Engineer: The target is the poly(A)+ RNA export protein: MDVAYPLLVVGTADRQVLVYDLNNPTAVFRTIASPLKWQTRVVSCFPTGKGFGMGSIEGRVAMQYVDEKEASNNFSFRCHRQDQGLSKNNTHIFPVNDISFHPVYGTFSTAGGDGVISFWDGDSKTRLKSLDAAGGPISCTAFNKNGSLFAYAVSYEWSKGHTGMTANHPNKIMLHQTKDEEVKRRPRK

The starting binder is a nanobody, numbered sequentially along its chain: QVQLVESGGGLAKPGGSLRLSCVATGTFYSINTMGWYRQAPGKDRELVAEITRGGRANYADSVKGRFTISRDDAKNAVYLQMSDLKSEDTAVYYCNIIDSPFLDLRDIDLDYWGQGTRVTVSS

In silico complex, binder last:
């Protein structure tokens, strides 16, 4: 679930999203069938409270507005996929584990099981930047309050020991100082 | 605004045939891939068949030799000819389109889905 007052969104196991208006929290404001056709991994509210992003276990993201008058701005796309040459049967597909919105610009990050973080501009529908793969799945992300820092958690990969399997180190927390060119909106084409 | 409208689903007997159609309307950059997915009750959605702009088709193993995908770019349509239907083909079938902008390598490939059409195969 995620919250951006007055918006509360709850993803369900049956691929629905329950939308609440926290000014009237005792009733579901709307139930939306997920436009992503696979299990929902993450839901994340827009900073504006007008909508939310969703990520699936099958490398797909959808951006949804709550108001039907804004539905023409809804879109979805594929991400966190690794092609293995020209054959689609060799494409490795990774879950979208987290989505975080830049608190000032409203652009967003996606974090994948492939260890990649990408920054996107939803208005121009373009990729702004991808960080180098972190060497393990990304489990969660966050911007600080002004968006100058971006934190992400990397799952530890097994380290080699001399005997037996060793319990791996804790997940790493990585801090990335953002640059405006990585997270600022682009002009429309 | 893009809309995908499926048709041609329904009830069939084992060994029978159905032809699914999906027509895309709206503004597109360049439709790269068109395809059909299906979802049976209690199961995950699976790819059935897809076809690229160049005409290369890929099929799930479970349907090879029985189903044929084709596309008509003048109509922005994709078709699935289903033959020798089996009870395990019972599912909701969904049309999928990937619209690829031409202008910049950073452009997002847009993912569109139809509402689905039910196919039931029973005696």
């Amino acid at each position: 679930m995620d919250v951006a007052y007055p918006l509360l969104v709850v993803g369900t196991a049956d691929r629905q999203v329950l939308v609440y208006d926290l000014n009237n929290p005792t009733a579901v404001f709307r139930t939306i069938a997920s436009p992503l056709k696979w299990q929902t991994r993450v839901v994340s509210c827009f900073p504006t409270g007008k909508g939310f992003g969703m990520g699936s276990i099958e490398g797909r993201v959808a951006m949804q507005y709550v108001d039907e008058k804004e539905a023409s701005n809804n879109f979805s796309f594929r991400c966190h996929r690794q092609d293995q040459g020209l054959s689609k049967n060799n494409t490795h597909i990774f879950p979208v584990n987290d989505i975080s919105f830049h608190p000032v610009y409203g652009t967003f990050s996606t974090a994948g099981g492939d260890g990649v973080i990408s920054f996107w501009d939803g208005d121009s529908k373009t990729r702004l930047k991808s960080l180098d793969a972190a060497g393990g799945p990304i489990s969660c992300t966050a911007f600080n309050k002004n968006g100058s820092l971006f934190a992400y958690a990397v799952s530890y990969e097994w380290s080699k020991g001399h005997t037996g399997m060793t319990a791996n180190h804790p997940n790493k927390i990585m801090l990335h100082q953002t640059k405006d060119e990585e997270v600022k909106r682009r002009p429309r084409k | 605004q893009v809309q995908l409208v499926e048709s041609g689903g329904g009830l069939a007997k084992p060994g029978g045939s159905l032809r699914l159609s999906c027509v895309a309307t709206g503004t597109f950059y360049s439709i790269n891939t068109m395809g059909w997915y299906r979802q049976a009750p209690g199961k995950d959605r699976e790819l059935v068949a897809e076809i690229t702009r160049g005409g290369r088709a890929n099929y799930a193993d479970s349907v090879k030799g029985r189903f044929t995908i084709s596309r008509d770019d003048a109509k922005n349509a994709v078709y699935l000819q289903m033959s020798d239907l089996k009870s395990e083909d019972t599912a909701v079938y969904y049309c999928n389109i990937i619209d690829s902008p031409f202008l910049d390598l950073r452009d997002i490939d847009l993912d569109y889905w139809g509402q689905g059409t039910r196919v039931t195969v029973s005696s």

Analyst: All structures and binding changes here are computational predictions, unconfirmed by measurement.

Engineer: Is I108->R, in the binder's CDR3, worth synthesizing for tighter binding?

Analyst: No, it is predicted to bind worse, so the starting design stays. I108 nestles against target F77, W120, K125 and T126, with a backbone hydrogen bond to K125. The variant has no reliable placement, probably because a positive charge suits neither the aromatic rings nor the neighboring lysine.

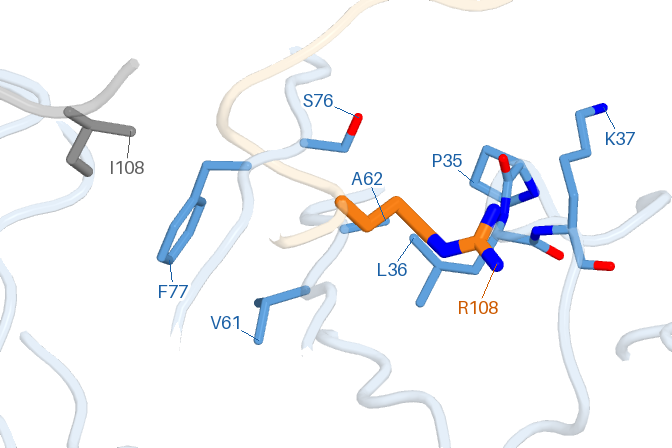
I108->R overlaid on the earlier pose near target S76 and F77, with the old side chain gray, the new one orange and target residues blue. Dashes in these pictures mark polar contacts in a single prediction; the description keeps to bonds found in a majority of the models.

Engineer: Would N58->E in CDR2 with P101->R in CDR3 make a stronger or weaker candidate?

Analyst: Stronger, the prediction says, and this becomes the running best. Neither position had a lasting contact. Now E58 touches target N89, and R101 hydrogen-bonds to the backbone of target S124 and K125. Binder D109 also gains a salt bridge and a backbone hydrogen bond with target R78. Neither mutation can be credited separately.

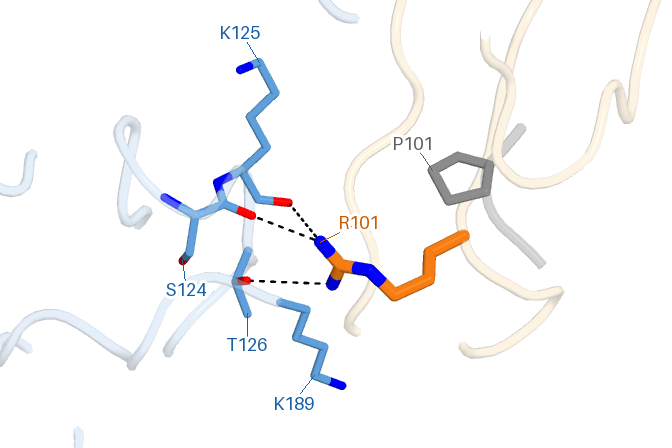
P101->R beside target S124, K125 and T126.

Engineer: Should L105->P, R106->W and L110->R, all in CDR3, bind worse than the running best?

Analyst: Yes, far worse in the model, so they are dropped. L105 and R106 hydrogen-bonded through their backbones to target R127, while L110 lay against target F75 and K125. No dependable pose emerges. Proline may distort the loop and arginine may repel K125, but the cause is unresolved.

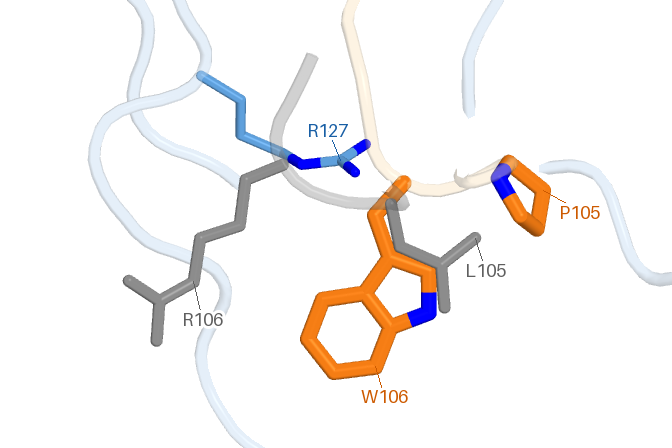
R106->W and L105->P overlaid on the earlier pose at target R127.

Engineer: Does I108->W help or hurt?

Analyst: It is predicted to hurt badly. Isoleucine fitted against target F77, W120 and K125, whereas the tryptophan variant finds no convincing placement. Being hydrophobic is apparently not enough here, and the large ring probably lacks room.

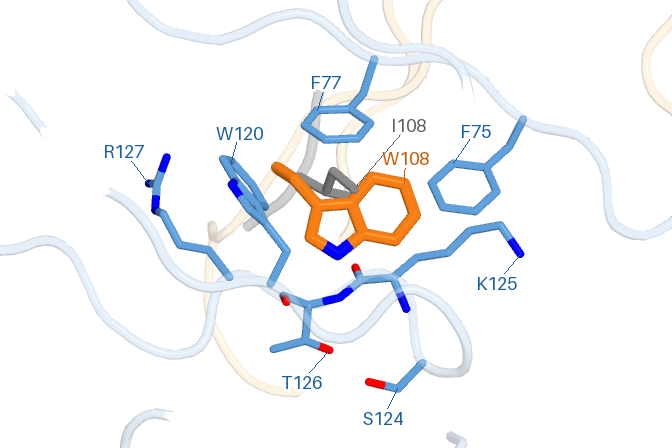
I108->W overlaid on the earlier pose among target F77, W120 and K125.

Engineer: Would D109->I with L110->W change binding?

Analyst: Yes, it is expected to be much weaker, with no trustworthy pose. Isoleucine cannot make D109's salt bridge to target R78, and tryptophan may crowd L110's place beside target F75 and K125. Either or both could be responsible.

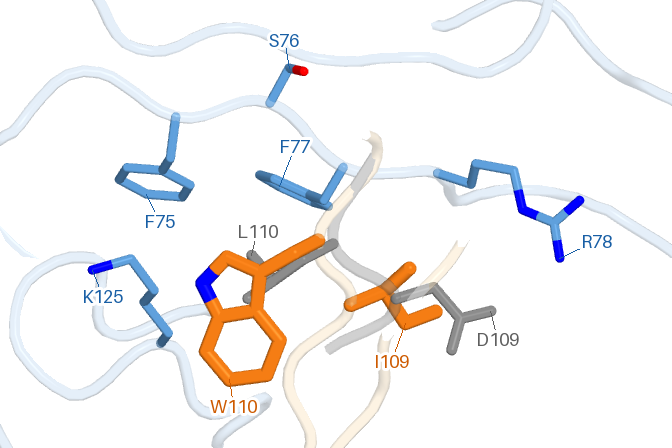
D109->I and L110->W overlaid on the earlier pose near target F75, R78 and K125.

Engineer: Is the CDR3 combination I98->L, R106->Y and L110->Y worth making?

Analyst: No, it probably binds far worse. I98 rested against target R78, R106 paired backbones with target R127, and L110 met target F75 and K125. The variant's placement is uncertain. A bulky ring at 110 is again a suspect, though this round does not isolate it.

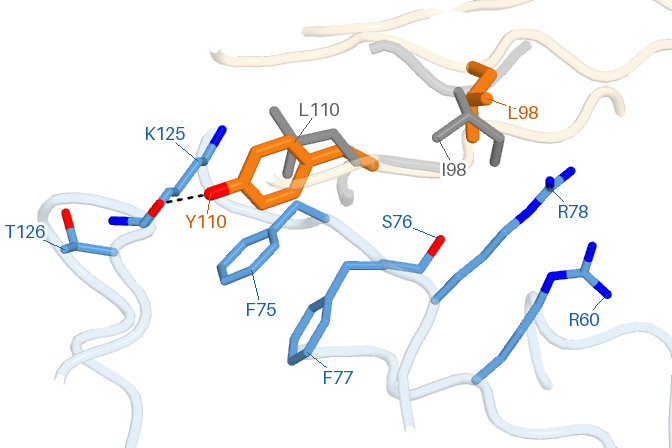
L110->Y and I98->L near target F75, R78 and K125.

Engineer: Would T33->I, in CDR1, be a stronger or weaker candidate?

Analyst: Stronger, by prediction, and it is carried forward. Threonine made no consistent contact, while isoleucine reaches target G85 and L86, plausibly giving that leucine a nonpolar partner. Binder E50 now touches L86 and hydrogen-bonds to the target's S87 backbone, and binder L47 meets target K88. These gains seem to outweigh looser packing at target W38 and R78.

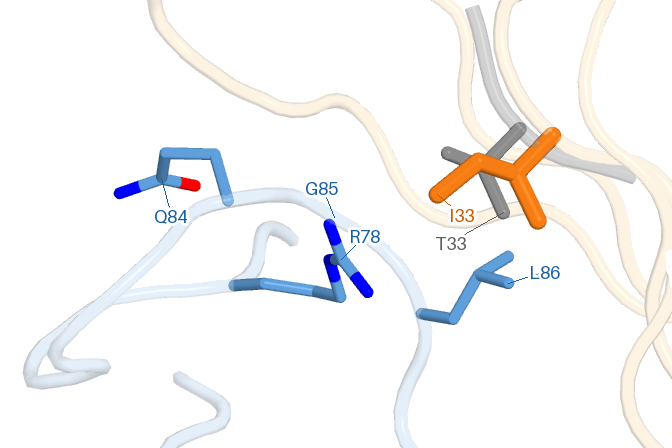
T33->I near target G85 and L86.

Engineer: Should I33->V, I98->A and I108->R together bind worse than the running best?

Analyst: Yes, the model puts them far below it and cannot settle on a pose. The shorter side chains may lose I33's reach to target G85 and L86, and I98's to target R78. Arginine at 108, facing target F77, W120 and K125, was already unfavorable alone.

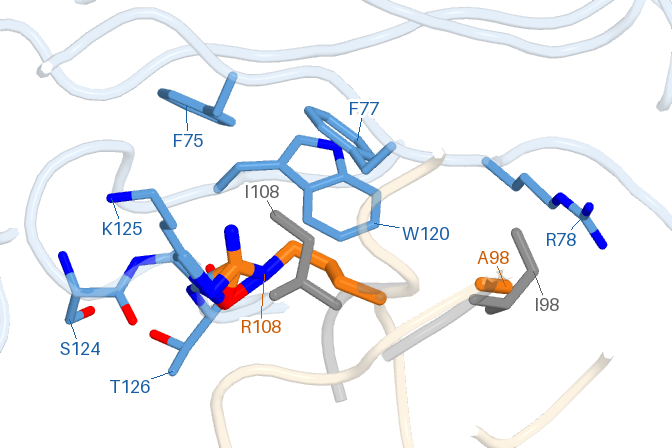
I108->R and I98->A near target F77, R78 and W120.

Engineer: Does L110->E help or hurt?

Analyst: It hurts greatly in the prediction, leaving no reliable pose. L110 lay along target K125, so glutamate might look like a salt-bridge partner. But lysine also has a long hydrocarbon stem, and I infer that leucine's nonpolar fit matters more than an opposite charge.

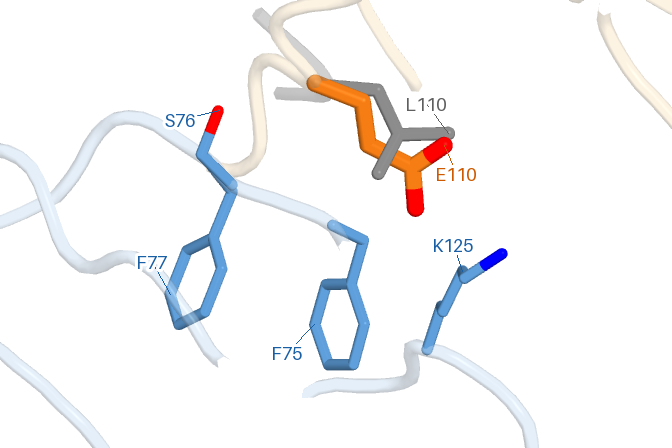
L110->E near target F75 and K125.

Engineer: Would L103->R with D111->E, both in CDR3, bind any differently?

Analyst: Essentially no differently, as modelled, so the running best stays. Position 103 has no stable contact either way. Like aspartate, E111 forms a salt bridge with target R60 and pairs backbones with target S76. It loses another hydrogen bond to S76 and trades contact with target F77 for R78. Keeping the negative charge probably preserves what matters most.

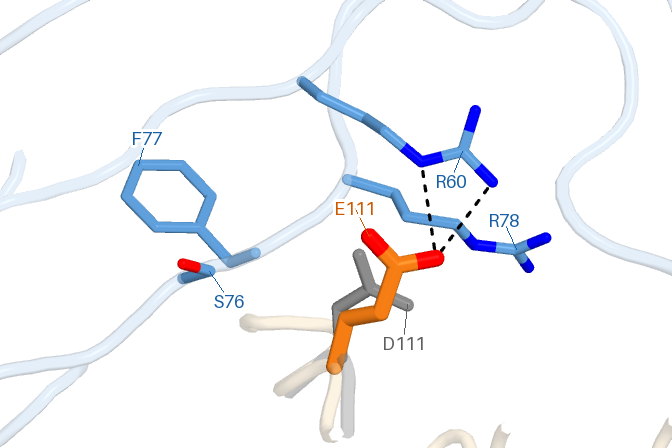
D111->E beside target R60, S76 and R78.

Engineer: Is T52->Y in CDR2, with R101->W and I108->W, worth synthesizing?

Analyst: No, predicted binding is far worse, and the placement is unresolved. T52 touched target L86, R101 bonded to the backbone of target S124 and K125, and I108 sat against target F77 and W120. Tryptophan at 108 was very damaging alone, so this says little about the other mutations.

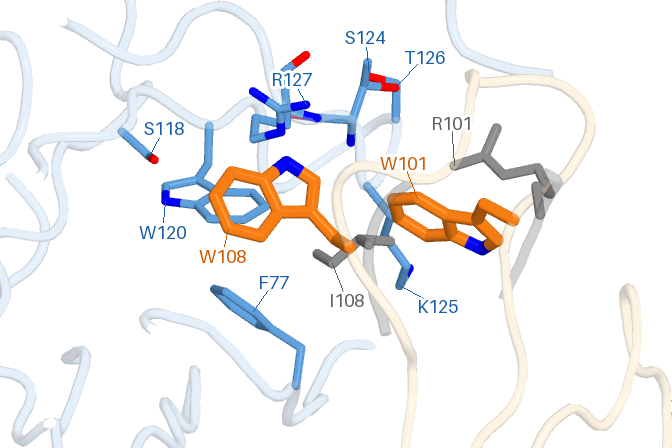
I108->W and R101->W overlaid on the earlier pose near target W120, S124 and K125.

Engineer: Would I98->V, L103->R and D107->P, all in CDR3, be stronger or weaker?

Analyst: Stronger in the model, giving a new running best. V98 keeps the contact with target R78, and P107, like the aspartate, only grazes target W120 and R127. Where leucine had no regular partner, R103 hydrogen-bonds to target T126 and the P187 backbone. Target R78 gains a salt bridge from binder E50 and a hydrogen bond from binder N96, though binder I33 and L47 lose their contacts.

R103 made no such bonds alongside E111, so its role seems to depend on context. Perhaps proline stiffens the loop or valine frees space around R78.

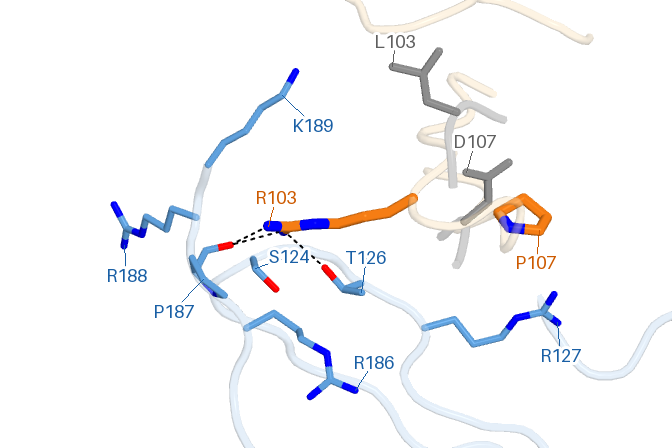
L103->R and D107->P near target T126, R127 and P187, with the old binder overlaid on the new pose.

Engineer: Should I108->T, L110->F and D111->N bind worse than the running best?

Analyst: Yes, far worse by prediction, with no credible pose. Threonine offers less nonpolar surface to target F77 and W120, phenylalanine is bulkier than leucine beside target K125, and asparagine lacks the charge for D111's salt bridges to target R60 and R78. Any of these could contribute.

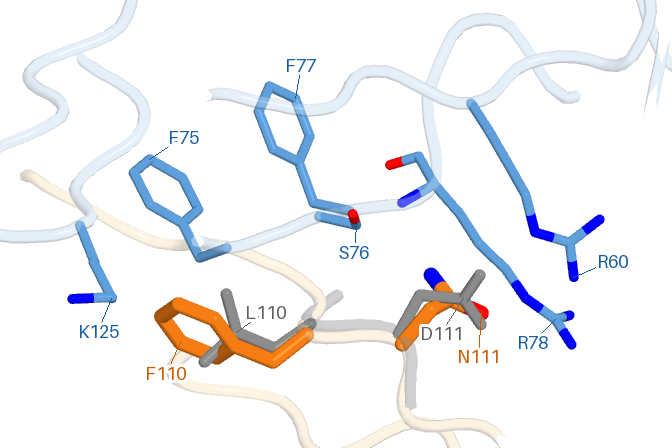
D111->N and L110->F overlaid on the earlier pose near target R60, R78 and K125.

Engineer: Does V98->W help or hurt?

Analyst: It is expected to hurt severely. Tryptophan still touches target R78, as valine did. Binder R103 loses its hydrogen bond to target T126 and binder W113 leaves target K37, while new contacts form at target L86 and S87. The bulk may shift the binder, but the contacts do not explain so large a drop.

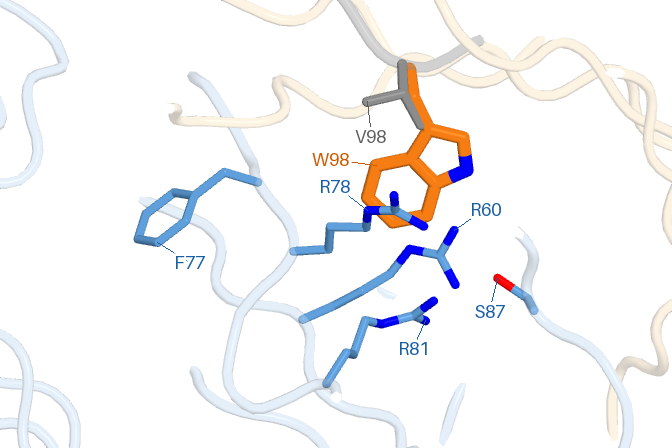
V98->W near target R60, F77 and R78.

Engineer: Would D111->W bind any differently?

Analyst: Yes, much more weakly according to the model, which finds no secure placement. D111 bridged target R60 and R78 and paired backbones with target S76. Tryptophan removes the charge and adds bulk. Since the glutamate variant held level, this site probably favors an acid.

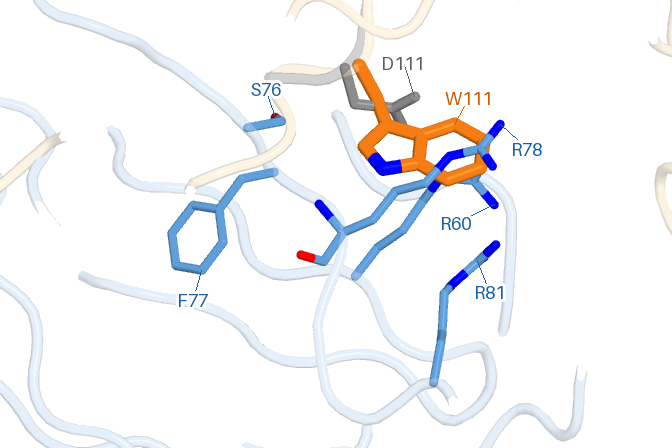
D111->W overlaid on the earlier pose at target R60, S76 and R78.

Engineer: Is R56->M in CDR2, with R101->D and D109->Y, worth making?

Analyst: No, it is predicted to bind worse. M56 gains a contact with target L86 that arginine lacked, and Y109 retains the backbone bond to target R78. However, D101 loses R101's hydrogen bonds to the backbone of target S124 and R188, and binder R103 lets go of target T126 and P187. Aspartate cannot donate those bonds, a plausible cause, though it is not isolated.

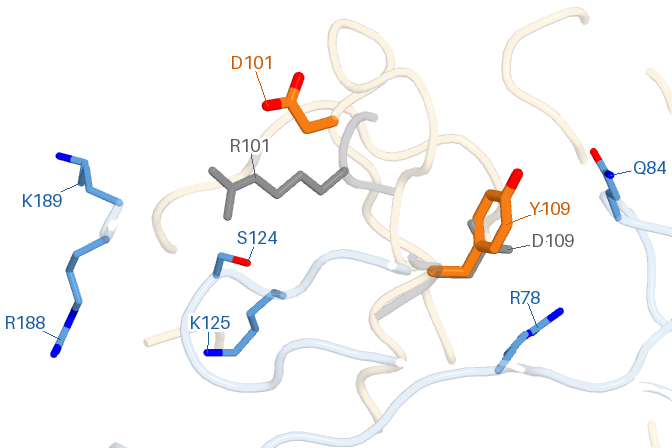
D109->Y and R101->D near target R78, S124 and R188.

Engineer: Which design is best overall?

Analyst: The one carrying T33->I, N58->E, I98->V, P101->R, L103->R and D107->P. It has a confidently modelled interface and is predicted to bind far better than the start: QVQLVESGGGLAKPGGSLRLSCVATGTFYSINIMGWYRQAPGKDRELVAEITRGGRAEYADSVKGRFTISRDDAKNAVYLQMSDLKSEDTAVYYCNIVDSRFRDLRPIDLDYWGQGTRVTVSS

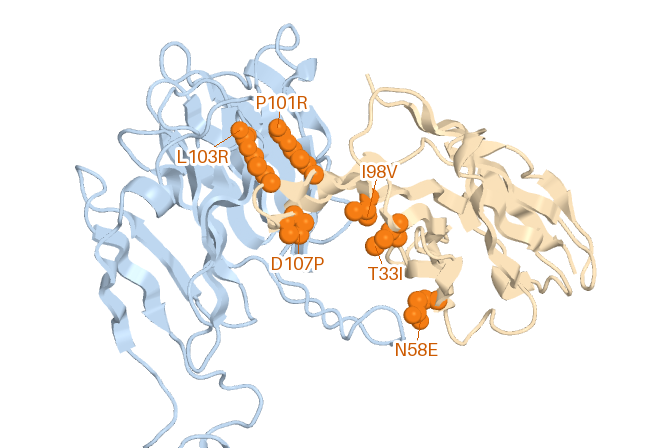
The final complex, with the target pale blue, the binder pale orange and changed side chains as orange spheres.

Engineer: What does this target want from a binder?

Analyst: The predictions favor a CDR3 with closely fitting aliphatic side chains: I108 against target F77, W120 and K125, L110 along K125, and valine or isoleucine at 98 beside target R78. They favor an acid at 111 for target R60, with binder E50 and N96 also engaging R78. Backbone hydrogen bonds run from binder 106, 109 and 111 to target R127, R78 and S76, and framework Y37, R45 and W113 cover target W38.

The predicted gains include binder I33, although its contacts later disappear, and combinations that supply hydrogen-bond donors, R101 and R103, to the target's S124 to T126 stretch and the loop at P187 and R188. The predictions argue against tryptophan at 98, 108 or 111, arginine at 108 and glutamate at 110. Aromatics at 110 also look risky, though they appear only alongside other mutations.